# Reading an antibody interface, substitution by substitution

The target, a DUF4325 domain-containing protein: MVLVQISNHVGRCYSNEDGKIIKDILKSHLDKGHNITVSFKDIDGVTSSFVNTAFIELLNEYEFDFIKKSIRFVNSTKQINDMIKDRFLFEVNRRKNLIIA

The starting antibody Fv: VH: QVQLVQSGAEVKKPGASVKVSCKASGYTFTYRDMHWVRQAPGQGLEWMGYIWPLLGSTKYNEKFKGKATMTSDTSASTAYMELSSLRSDDTAVYYCARGEPFDWYFDYWGQGTTVTVSS VL: DIVMTQSPSTLSASVGDRVTITCKASQSIIVLLAWYQQKPGKAPKLLISDAKTLQSGVPSRFSGSGSGTEFTLTISSLQPDDFATYFCQQYYDGVTTFGQGTKLEIK

The predicted pose of the binder on its target:
Amino acid sequence: MVLVQISNHVGRCYSNEDGKIIKDILKSHLDKGHNITVSFKDIDGVTSSFVNTAFIELLNEYEFDFIKKSIRFVNSTKQINDMIKDRFLFEVNRRKNLIIA
Amino acid sequence: QVQLVQSGAEVKKPGASVKVSCKASGYTFTYRDMHWVRQAPGQGLEWMGYIWPLLGSTKYNEKFKGKATMTSDTSASTAYMELSSLRSDDTAVYYCARGEPFDWYFDYWGQGTTVTVSS
Amino acid sequence: DIVMTQSPSTLSASVGDRVTITCKASQSIIVLLAWYQQKPGKAPKLLISDAKTLQSGVPSRFSGSGSGTEFTLTISSLQPDDFATYFCQQYYDGVTTFGQGTKLEIK
Repeated sequence: MVLVQISNHVGRCYSNEDGKIIKDILKSHLDKGHNITVSFKDIDGVTSSFVNTAFIELLNEYEFDFIKKSIRFVNSTKQINDMIKDRFLFEVNRRKNLIIA
Repeated sequence: QVQLVQSGAEVKKPGASVKVSCKASGYTFTYRDMHWVRQAPGQGLEWMGYIWPLLGSTKYNEKFKGKATMTSDTSASTAYMELSSLRSDDTAVYYCARGEPFDWYFDYWGQGTTVTVSS
Repeated sequence: DIVMTQSPSTLSASVGDRVTITCKASQSIIVLLAWYQQKPGKAPKLLISDAKTLQSGVPSRFSGSGSGTEFTLTISSLQPDDFATYFCQQYYDGVTTFGQGTKLEIK
């Protein structure tokens, strides 16, 4: 299990650029088969741009079952967790519906 | 308002199978994991595995691979857990429990289904 | 598997008492621990997630603390409704496990 404390890598969770830094770290560990704990310690909030780039874009390279098994979130808030969860579920459901159609 | 309602108690002979149901209401059934947890008489809680209804994907505790089969019917908002080749030490209360996609703590539980296996 | 060991196994206390229950993990689980309350014949009820996050509808007299390998559940002023068995649960890796339970009895 690898700990990724977001505040050690970015000052804020606002931009796509912030998100890309975190995504690239997560990708390097996922490619090695590591399990990851992501910590929001000292982070007051996140934007949808950050969440989409850091986490949701992982769906472009990994199956959601793999992401879901590999990543945990700690030191977070209900608002942050709900945003991440809702964005993932929306995107997975949208991709499933495109396959069916 | 979230509610998980399980099927009634079962008494089975060794070697038989049992299928326990868990009907969910009050939330979008496909958006949460459904876990199964057993509690043998006078003992603690033991995680068996989960199904994620959106994709039909499962994960089993190694102890229960080949023993338990977890399925779901999304049109009925119902999860199922089937136990095969029952033995007397499968006697327990079996719970369904709702989990988050990324977190395996359980915020809502079914009332439990007692399965008794006796000769 | 990560072994969760609770102490004490049984605790006798009076209404109004401050009660502390401990859970130890066989390896670091960071903060990935939940606490449950279970009454006889009933399903467990989630009290606390991520070591210290109180669940909606759970009275504020319940609190959790700890990280790494040692965690505590505290009830600041015991009420009649609090007599039950309490379980901890770790969800750190791909197999979640529970402590053996702590039975809280009325004195």

The site spans target helices, where hydrophobic Phe64, Phe88, Leu89 and Val92 lie among lysines, and strands carrying Arg72, Phe73 and Val74. The heavy chain mainly covers the helices, and the light chain the strands.

All structures and binding outcomes here are computed, not measured. Numbering is sequential along each chain, and each round is compared with the parent sequence, the best design so far.

## Round 1: heavy-chain Glu100Val

Problem: Can valine replace this CDR-H3 glutamate?

Solution: Glu100Val is predicted to weaken binding greatly. Glutamate forms a salt bridge with target Lys85, while the variant yields no reliable complex. Losing that charge pair is a plausible cause.

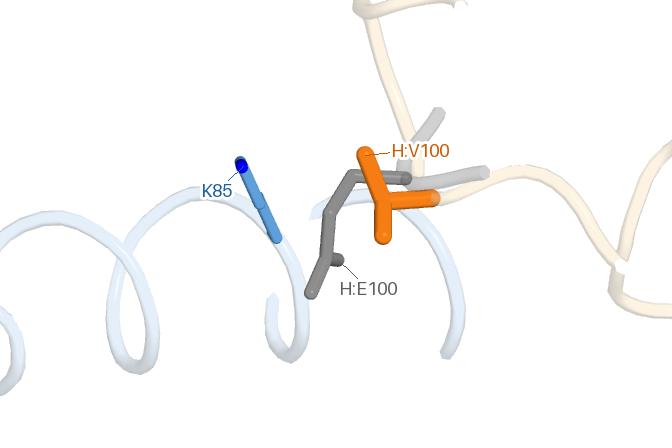
Heavy-chain Glu100Val beside target Lys85, with the old side chain gray, the new one orange and the target blue. Only one of the repeated predictions is pictured each time, with dashes for its possible hydrogen bonds; the description keeps to bonds found in a majority of the models.

## Round 2: heavy-chain Trp104Gln

Problem: Does CDR-H3 need this aromatic ring?

Solution: Trp104Gln leaves predicted binding about the same. Either residue only grazes target Arg72, suggesting there is little to lose. Tryptophan stays.

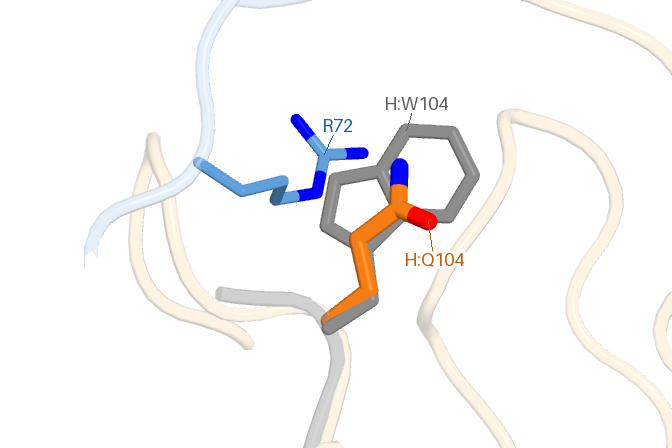
Heavy-chain Trp104Gln near target Arg72.

## Round 3: heavy-chain Pro101Glu

Problem: What does another acid do in CDR-H3?

Solution: Pro101Glu is far less likely to bind, by the model. Proline rests against target Lys68, but the glutamate variant cannot be placed with confidence. Despite nearby lysines, this spot may be too enclosed for a charge.

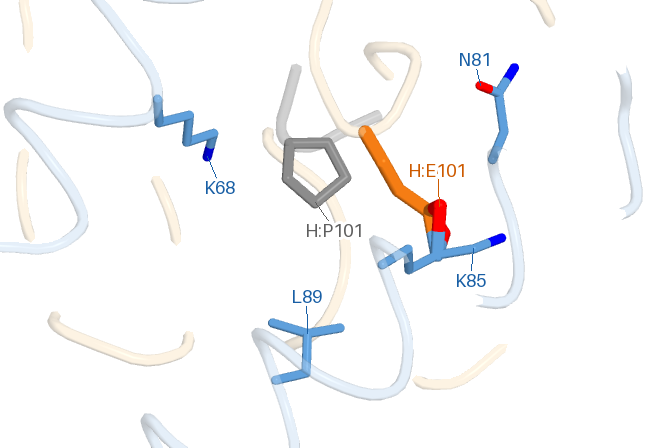
Heavy-chain Pro101Glu with target Lys68, Asn81, Lys85 and Leu89.

## Round 4: heavy-chain Leu54His

Problem: How does histidine fare at this CDR-H2 position?

Solution: Leu54His is computed to be highly unfavorable. Leucine touches target Val92, and its backbone hydrogen-bonds to target Lys96. Histidine gives no dependable bound structure, perhaps because a polar ring suits valine poorly.

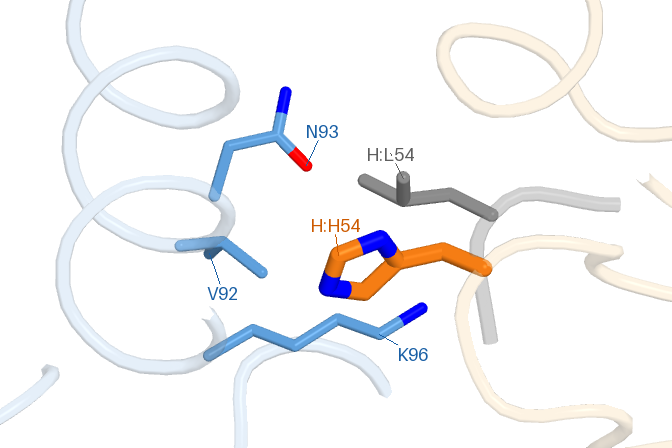
Heavy-chain Leu54His with target Val92, Asn93 and Lys96.

## Round 5: heavy-chain Pro101Leu

Problem: What if leucine replaces the CDR-H3 proline?

Solution: Pro101Leu is predicted to strengthen binding greatly and enters the parent sequence. Leucine keeps the contact with target Lys68 and also reaches Phe64 and Leu89, probably filling hydrophobic space that proline leaves open.

The heavy-chain Phe102 backbone gains a hydrogen bond to target Arg72, while heavy-chain Leu54 trades its bond to target Lys96 for packing.

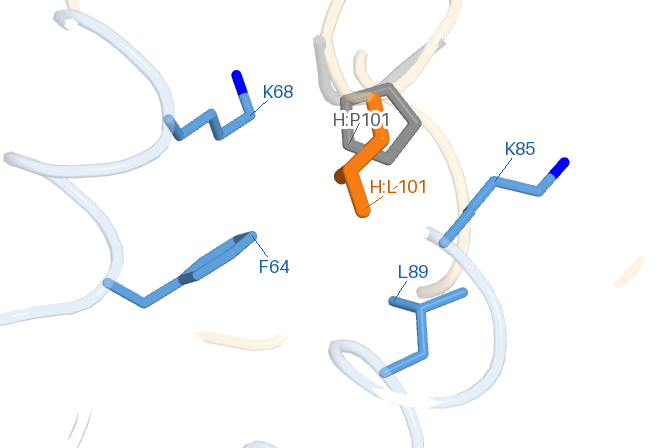
Heavy-chain Pro101Leu with target Phe64, Lys68, Lys85 and Leu89.

## Round 6: heavy-chain Trp52Ser

Problem: What happens when this CDR-H2 side chain shrinks?

Solution: Trp52Ser is computed to be roughly neutral and is not kept. Tryptophan covers target Phe64, Leu89 and Val92, whereas serine just brushes Lys68. Heavy-chain Leu55 shifts from target Val92 to Phe64 and Asp65, which may compensate.

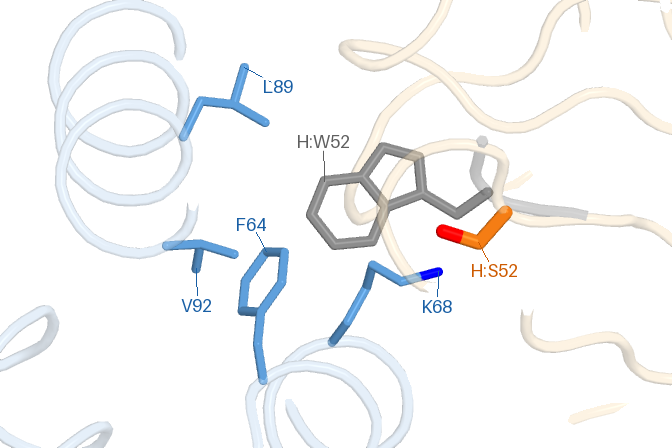
Heavy-chain Trp52Ser with target Phe64, Lys68, Leu89 and Val92.

## Round 7: heavy-chain Leu54Tyr and Lys59Gln

Problem: How do these CDR-H2 substitutions fare together?

Solution: With Leu54Tyr and Lys59Gln, predicted binding is weaker. Tyrosine exchanges leucine's contact with target Lys96 for Val92 and Asn93, hydrogen-bonding to the latter. Glutamine mostly loses lysine's contact with target Lys69, and heavy-chain Trp52 and Leu55 leave target Val92. Neither substitution can be blamed alone.

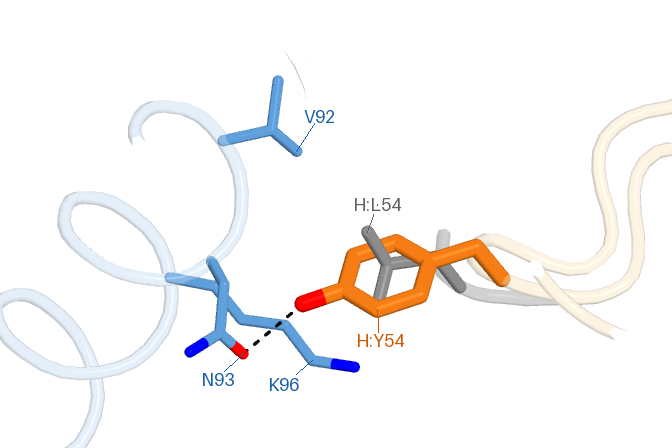
Heavy-chain Leu54Tyr with target Val92, Asn93 and Lys96.

## Round 8: light-chain Tyr92Phe

Problem: Does this CDR-L3 hydroxyl matter?

Solution: Predicted binding hardly moves with Tyr92Phe. Both rings lie against target Met1, so the hydroxyl seems dispensable. The parent sequence keeps tyrosine.

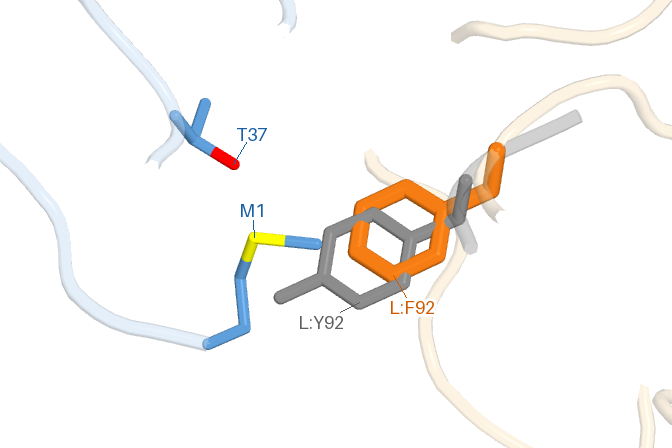
Light-chain Tyr92Phe with target Met1 and Thr37.

## Round 9: heavy-chain Leu55Phe

Problem: Can a ring stand in for this CDR-H2 leucine?

Solution: Leu55Phe is computed to be unfavorable. Both residues meet target Val92 and Lys96, but heavy-chain Trp52 loses target Leu89 and Val92. The bulkier ring may displace its neighbor.

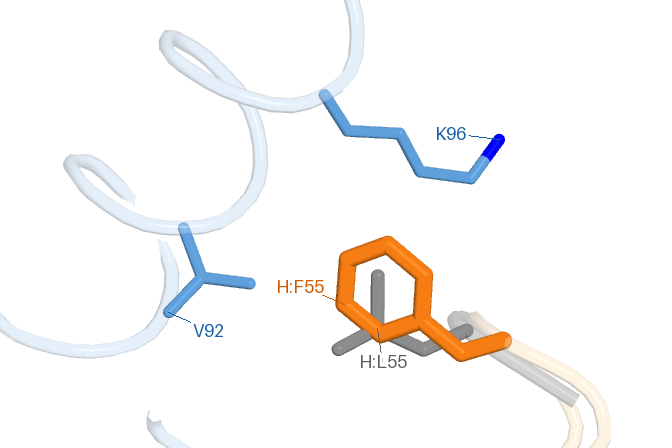
Heavy-chain Leu55Phe with target Val92 and Lys96.

## Round 10: heavy-chain Leu101Phe and Trp104Phe

Problem: What do two more phenylalanines do in CDR-H3?

Solution: Together, Leu101Phe and Trp104Phe are predicted to weaken binding. Position 101 keeps target Phe64 and Leu89 but swaps Lys68 for Lys85, while position 104 remains peripheral. Heavy-chain Tyr50 loses its hydrogen bond to target Lys68, and light-chain Leu32 leaves target Arg72. Crowding is possible, but the substitutions' effects cannot be separated.

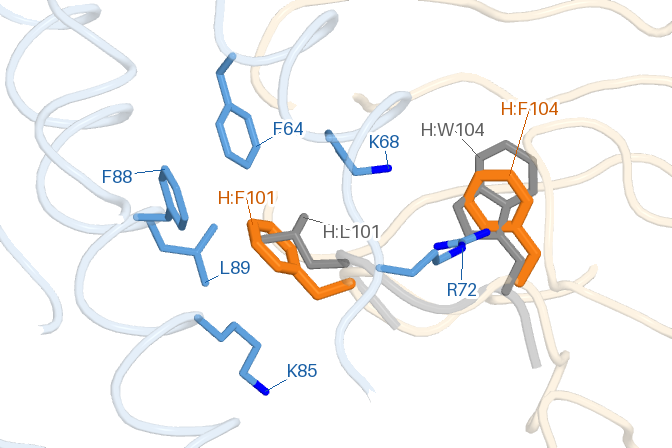
Heavy-chain Leu101Phe and Trp104Phe with target Phe64, Lys68, Arg72, Lys85, Phe88 and Leu89.

## Round 11: heavy-chain Asp33Met

Problem: Can a nonpolar residue replace this CDR-H1 acid?

Solution: Asp33Met is less likely to bind, by the model. A salt bridge with target Lys68 becomes simple packing, and heavy-chain Leu101 loses touch with that lysine. Its positive charge apparently favors an acidic partner here.

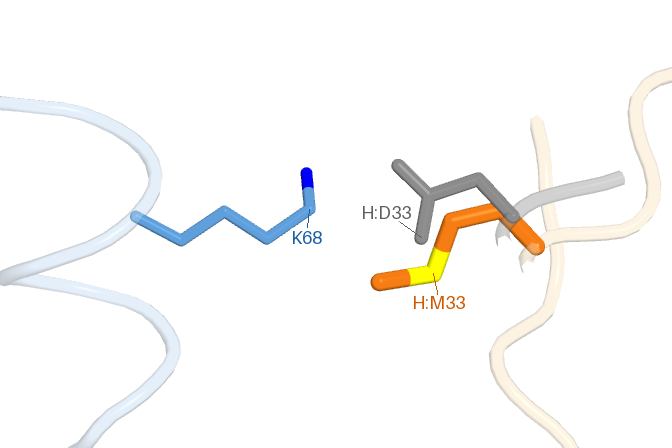
Heavy-chain Asp33Met beside target Lys68.

## Round 12: heavy-chain Leu54Asp

Problem: How does an acid fare here in CDR-H2?

Solution: Predicted binding is much weaker with Leu54Asp. Packing against target Lys96 becomes a salt bridge, but heavy-chain Trp52 and Leu55 lose target Val92, and heavy-chain Tyr50 loses its bond to target Lys68. An added charge pair seemingly cannot repay that disruption.

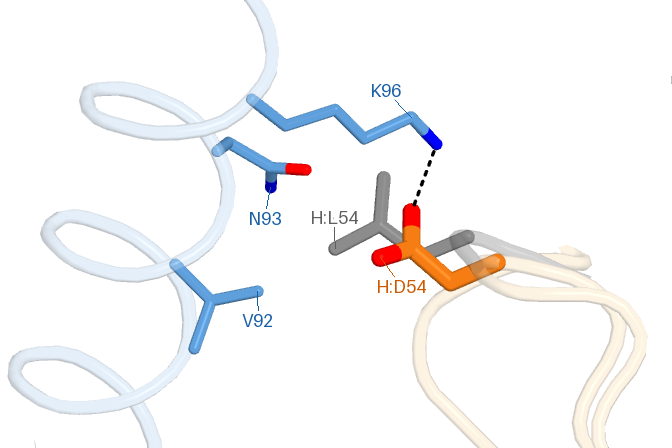
Heavy-chain Leu54Asp with target Val92, Asn93 and Lys96.

## Round 13: heavy-chain Asp103Asn

Problem: What if this CDR-H3 acid becomes an amide?

Solution: Asp103Asn is computed to be favorable and is carried forward. Aspartate only skims target Arg72 and Phe73; asparagine lies against the arginine and hydrogen-bonds to the phenylalanine's backbone. Unlike a carboxylate, an amide can donate hydrogen bonds, which may suit this strand.

Heavy-chain Trp104 also settles against target Lys69 and Arg72, and the light-chain Asp93 backbone bonds to that arginine.

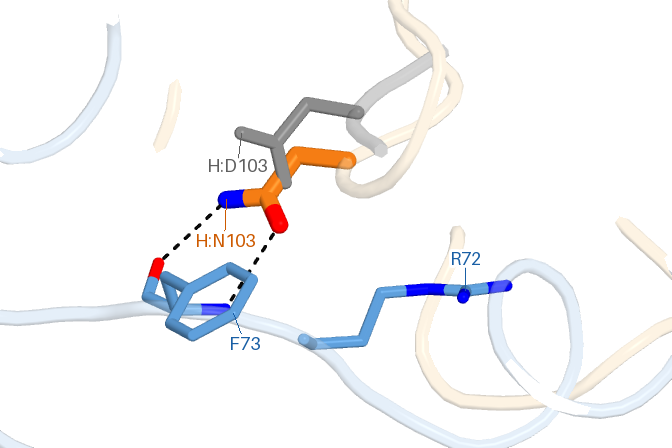
Heavy-chain Asp103Asn with target Arg72 and Phe73.

## Round 14: heavy-chain Trp52Ser and light-chain Gly94Asn

Problem: How do these CDR-H2 and CDR-L3 substitutions combine?

Solution: With Trp52Ser and Gly94Asn, predicted binding is stronger, and both join the parent sequence. Serine replaces tryptophan's hydrophobic contacts with a hydrogen bond to target Lys68. Heavy-chain Tyr50 switches its bond from that lysine to target Asp65, and heavy-chain Leu55 gains target Phe64 and Asp65.

Light-chain position 94 scarcely reaches target Lys69 and Arg72, before or after. Trp52Ser alone is neutral in an earlier parent sequence, so neither substitution earns sole credit.

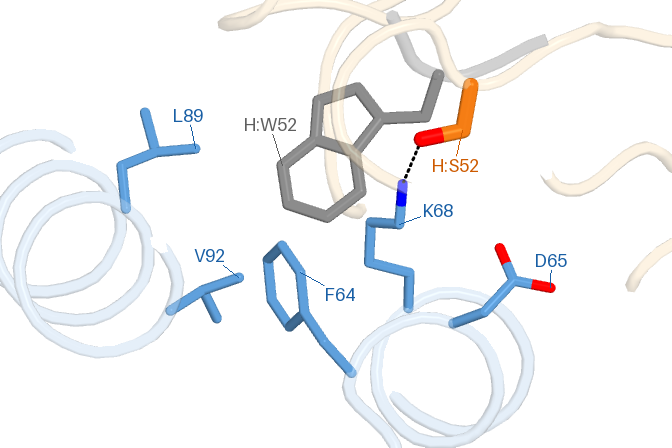
Heavy-chain Trp52Ser with target Phe64, Asp65, Lys68, Leu89 and Val92.

## Round 15: heavy-chain Phe102Glu

Problem: Can glutamate replace this CDR-H3 ring?

Solution: Phe102Glu is predicted to weaken binding sharply. Phenylalanine nestles among target Phe64, Lys68, Phe73, Ile84 and Phe88. No convincing complex emerges with glutamate, probably because burying a charge in this largely hydrophobic pocket is costly.

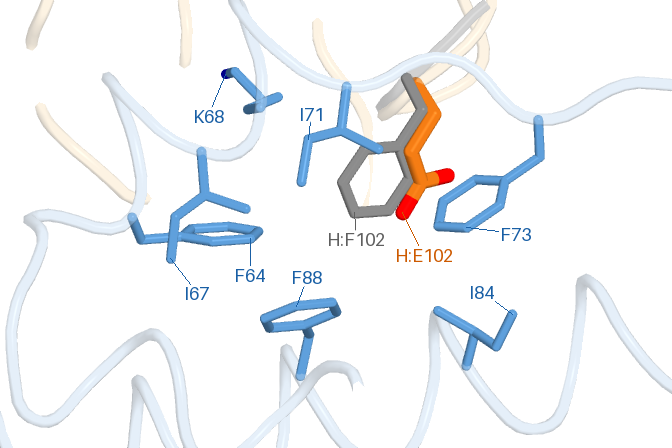
Heavy-chain Phe102Glu with target Phe64, Phe73, Ile84, Phe88 and their neighbors.

## Round 16: heavy-chain Leu54Trp

Problem: Does a larger hydrophobic residue suit this CDR-H2 position?

Solution: Leu54Trp makes binding less likely, by the model. Tryptophan keeps leucine's contacts and adds packing with target Asn93 and Lys96. However, heavy-chain Leu55 loses target Phe64, and heavy-chain Lys59 loses target Lys69, suggesting that the bulk unsettles the loop.

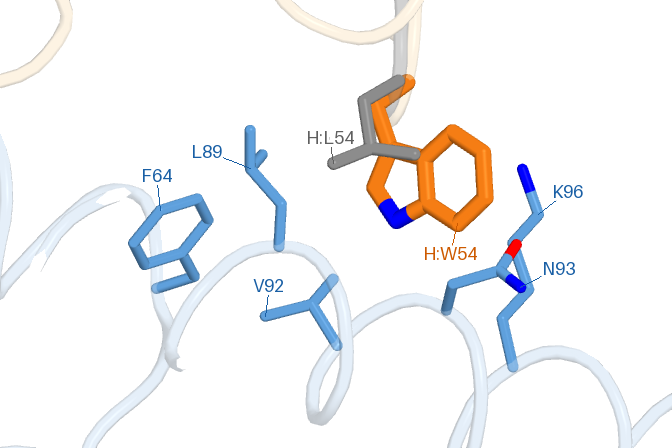
Heavy-chain Leu54Trp with target Phe64, Leu89, Val92, Asn93 and Lys96.

## Round 17: heavy-chain Leu54Ser and light-chain Leu32Asn

Problem: What if leucines in CDR-H2 and CDR-L1 turn polar?

Solution: Leu54Ser with Leu32Asn is computed to be strongly unfavorable. Serine retains the backbone bond to target Lys96 but loses Val92. Asparagine barely reaches target Arg72 and Val74, where leucine packs. Either loss of nonpolar contact, or both, could be responsible.

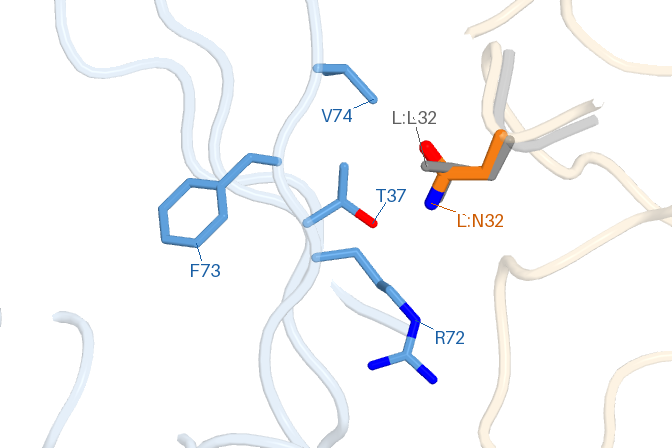
Light-chain Leu32Asn with target Thr37, Arg72, Phe73 and Val74.

## Round 18: light-chain Ile30His

Problem: How does histidine fare in CDR-L1?

Solution: Ile30His leaves predicted binding essentially unchanged, so isoleucine stays. Packing against target Thr37 gives way to glancing contacts with it and with target Leu3, Val74 and Asn75, suggesting a tolerant edge position.

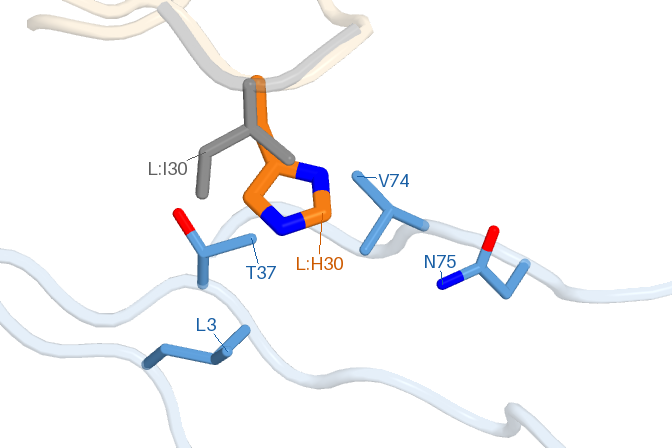
Light-chain Ile30His with target Leu3, Thr37, Val74 and Asn75.

## What this target wants

The best design carries heavy-chain Trp52Ser, Pro101Leu and Asp103Asn plus light-chain Gly94Asn. Its predicted binding is far stronger than the starting antibody's.

Its sequence: VH: QVQLVQSGAEVKKPGASVKVSCKASGYTFTYRDMHWVRQAPGQGLEWMGYISPLLGSTKYNEKFKGKATMTSDTSASTAYMELSSLRSDDTAVYYCARGELFNWYFDYWGQGTTVTVSS VL: DIVMTQSPSTLSASVGDRVTITCKASQSIIVLLAWYQQKPGKAPKLLISDAKTLQSGVPSRFSGSGSGTEFTLTISSLQPDDFATYFCQQYYDNVTTFGQGTKLEIK

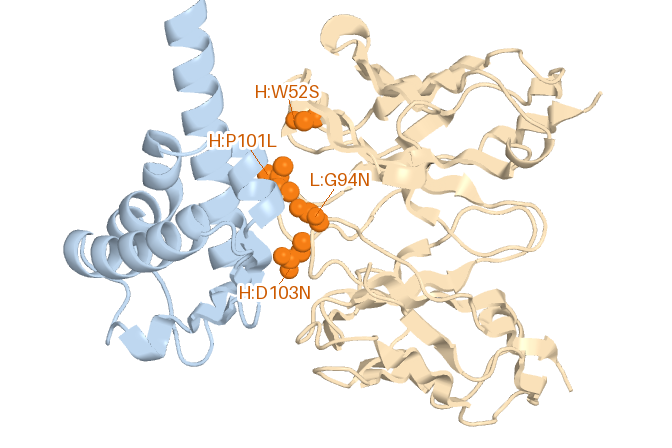
The final complex, with the target pale blue, the antibody pale orange and side chains that differ from the start as orange spheres.

The predictions favor a hydrophobic CDR-H3 center: heavy-chain Phe102 in the pocket between the target's helices and strand, and heavy-chain Leu101 against target Leu89. Beside them, they prefer a neutral amide at heavy-chain position 103, bonding to the target Phe73 backbone. Heavy-chain Asp33 and Glu100 are worth keeping, although only the salt bridge from Asp33 to target Lys68 persists in the final model.

In CDR-H2, leucine outranks every replacement tried at heavy-chain positions 54 and 55. Heavy-chain Ser52 is favored alongside light-chain Asn94, and light-chain Leu32 may matter, though both conclusions rest on paired substitutions. Light-chain positions 30 and 92 tolerate the changes tried.

The predictions disfavor acids at heavy-chain positions 54, 101 and 102, even with target lysines nearby, and bulky rings that make contacts at their neighbors' expense.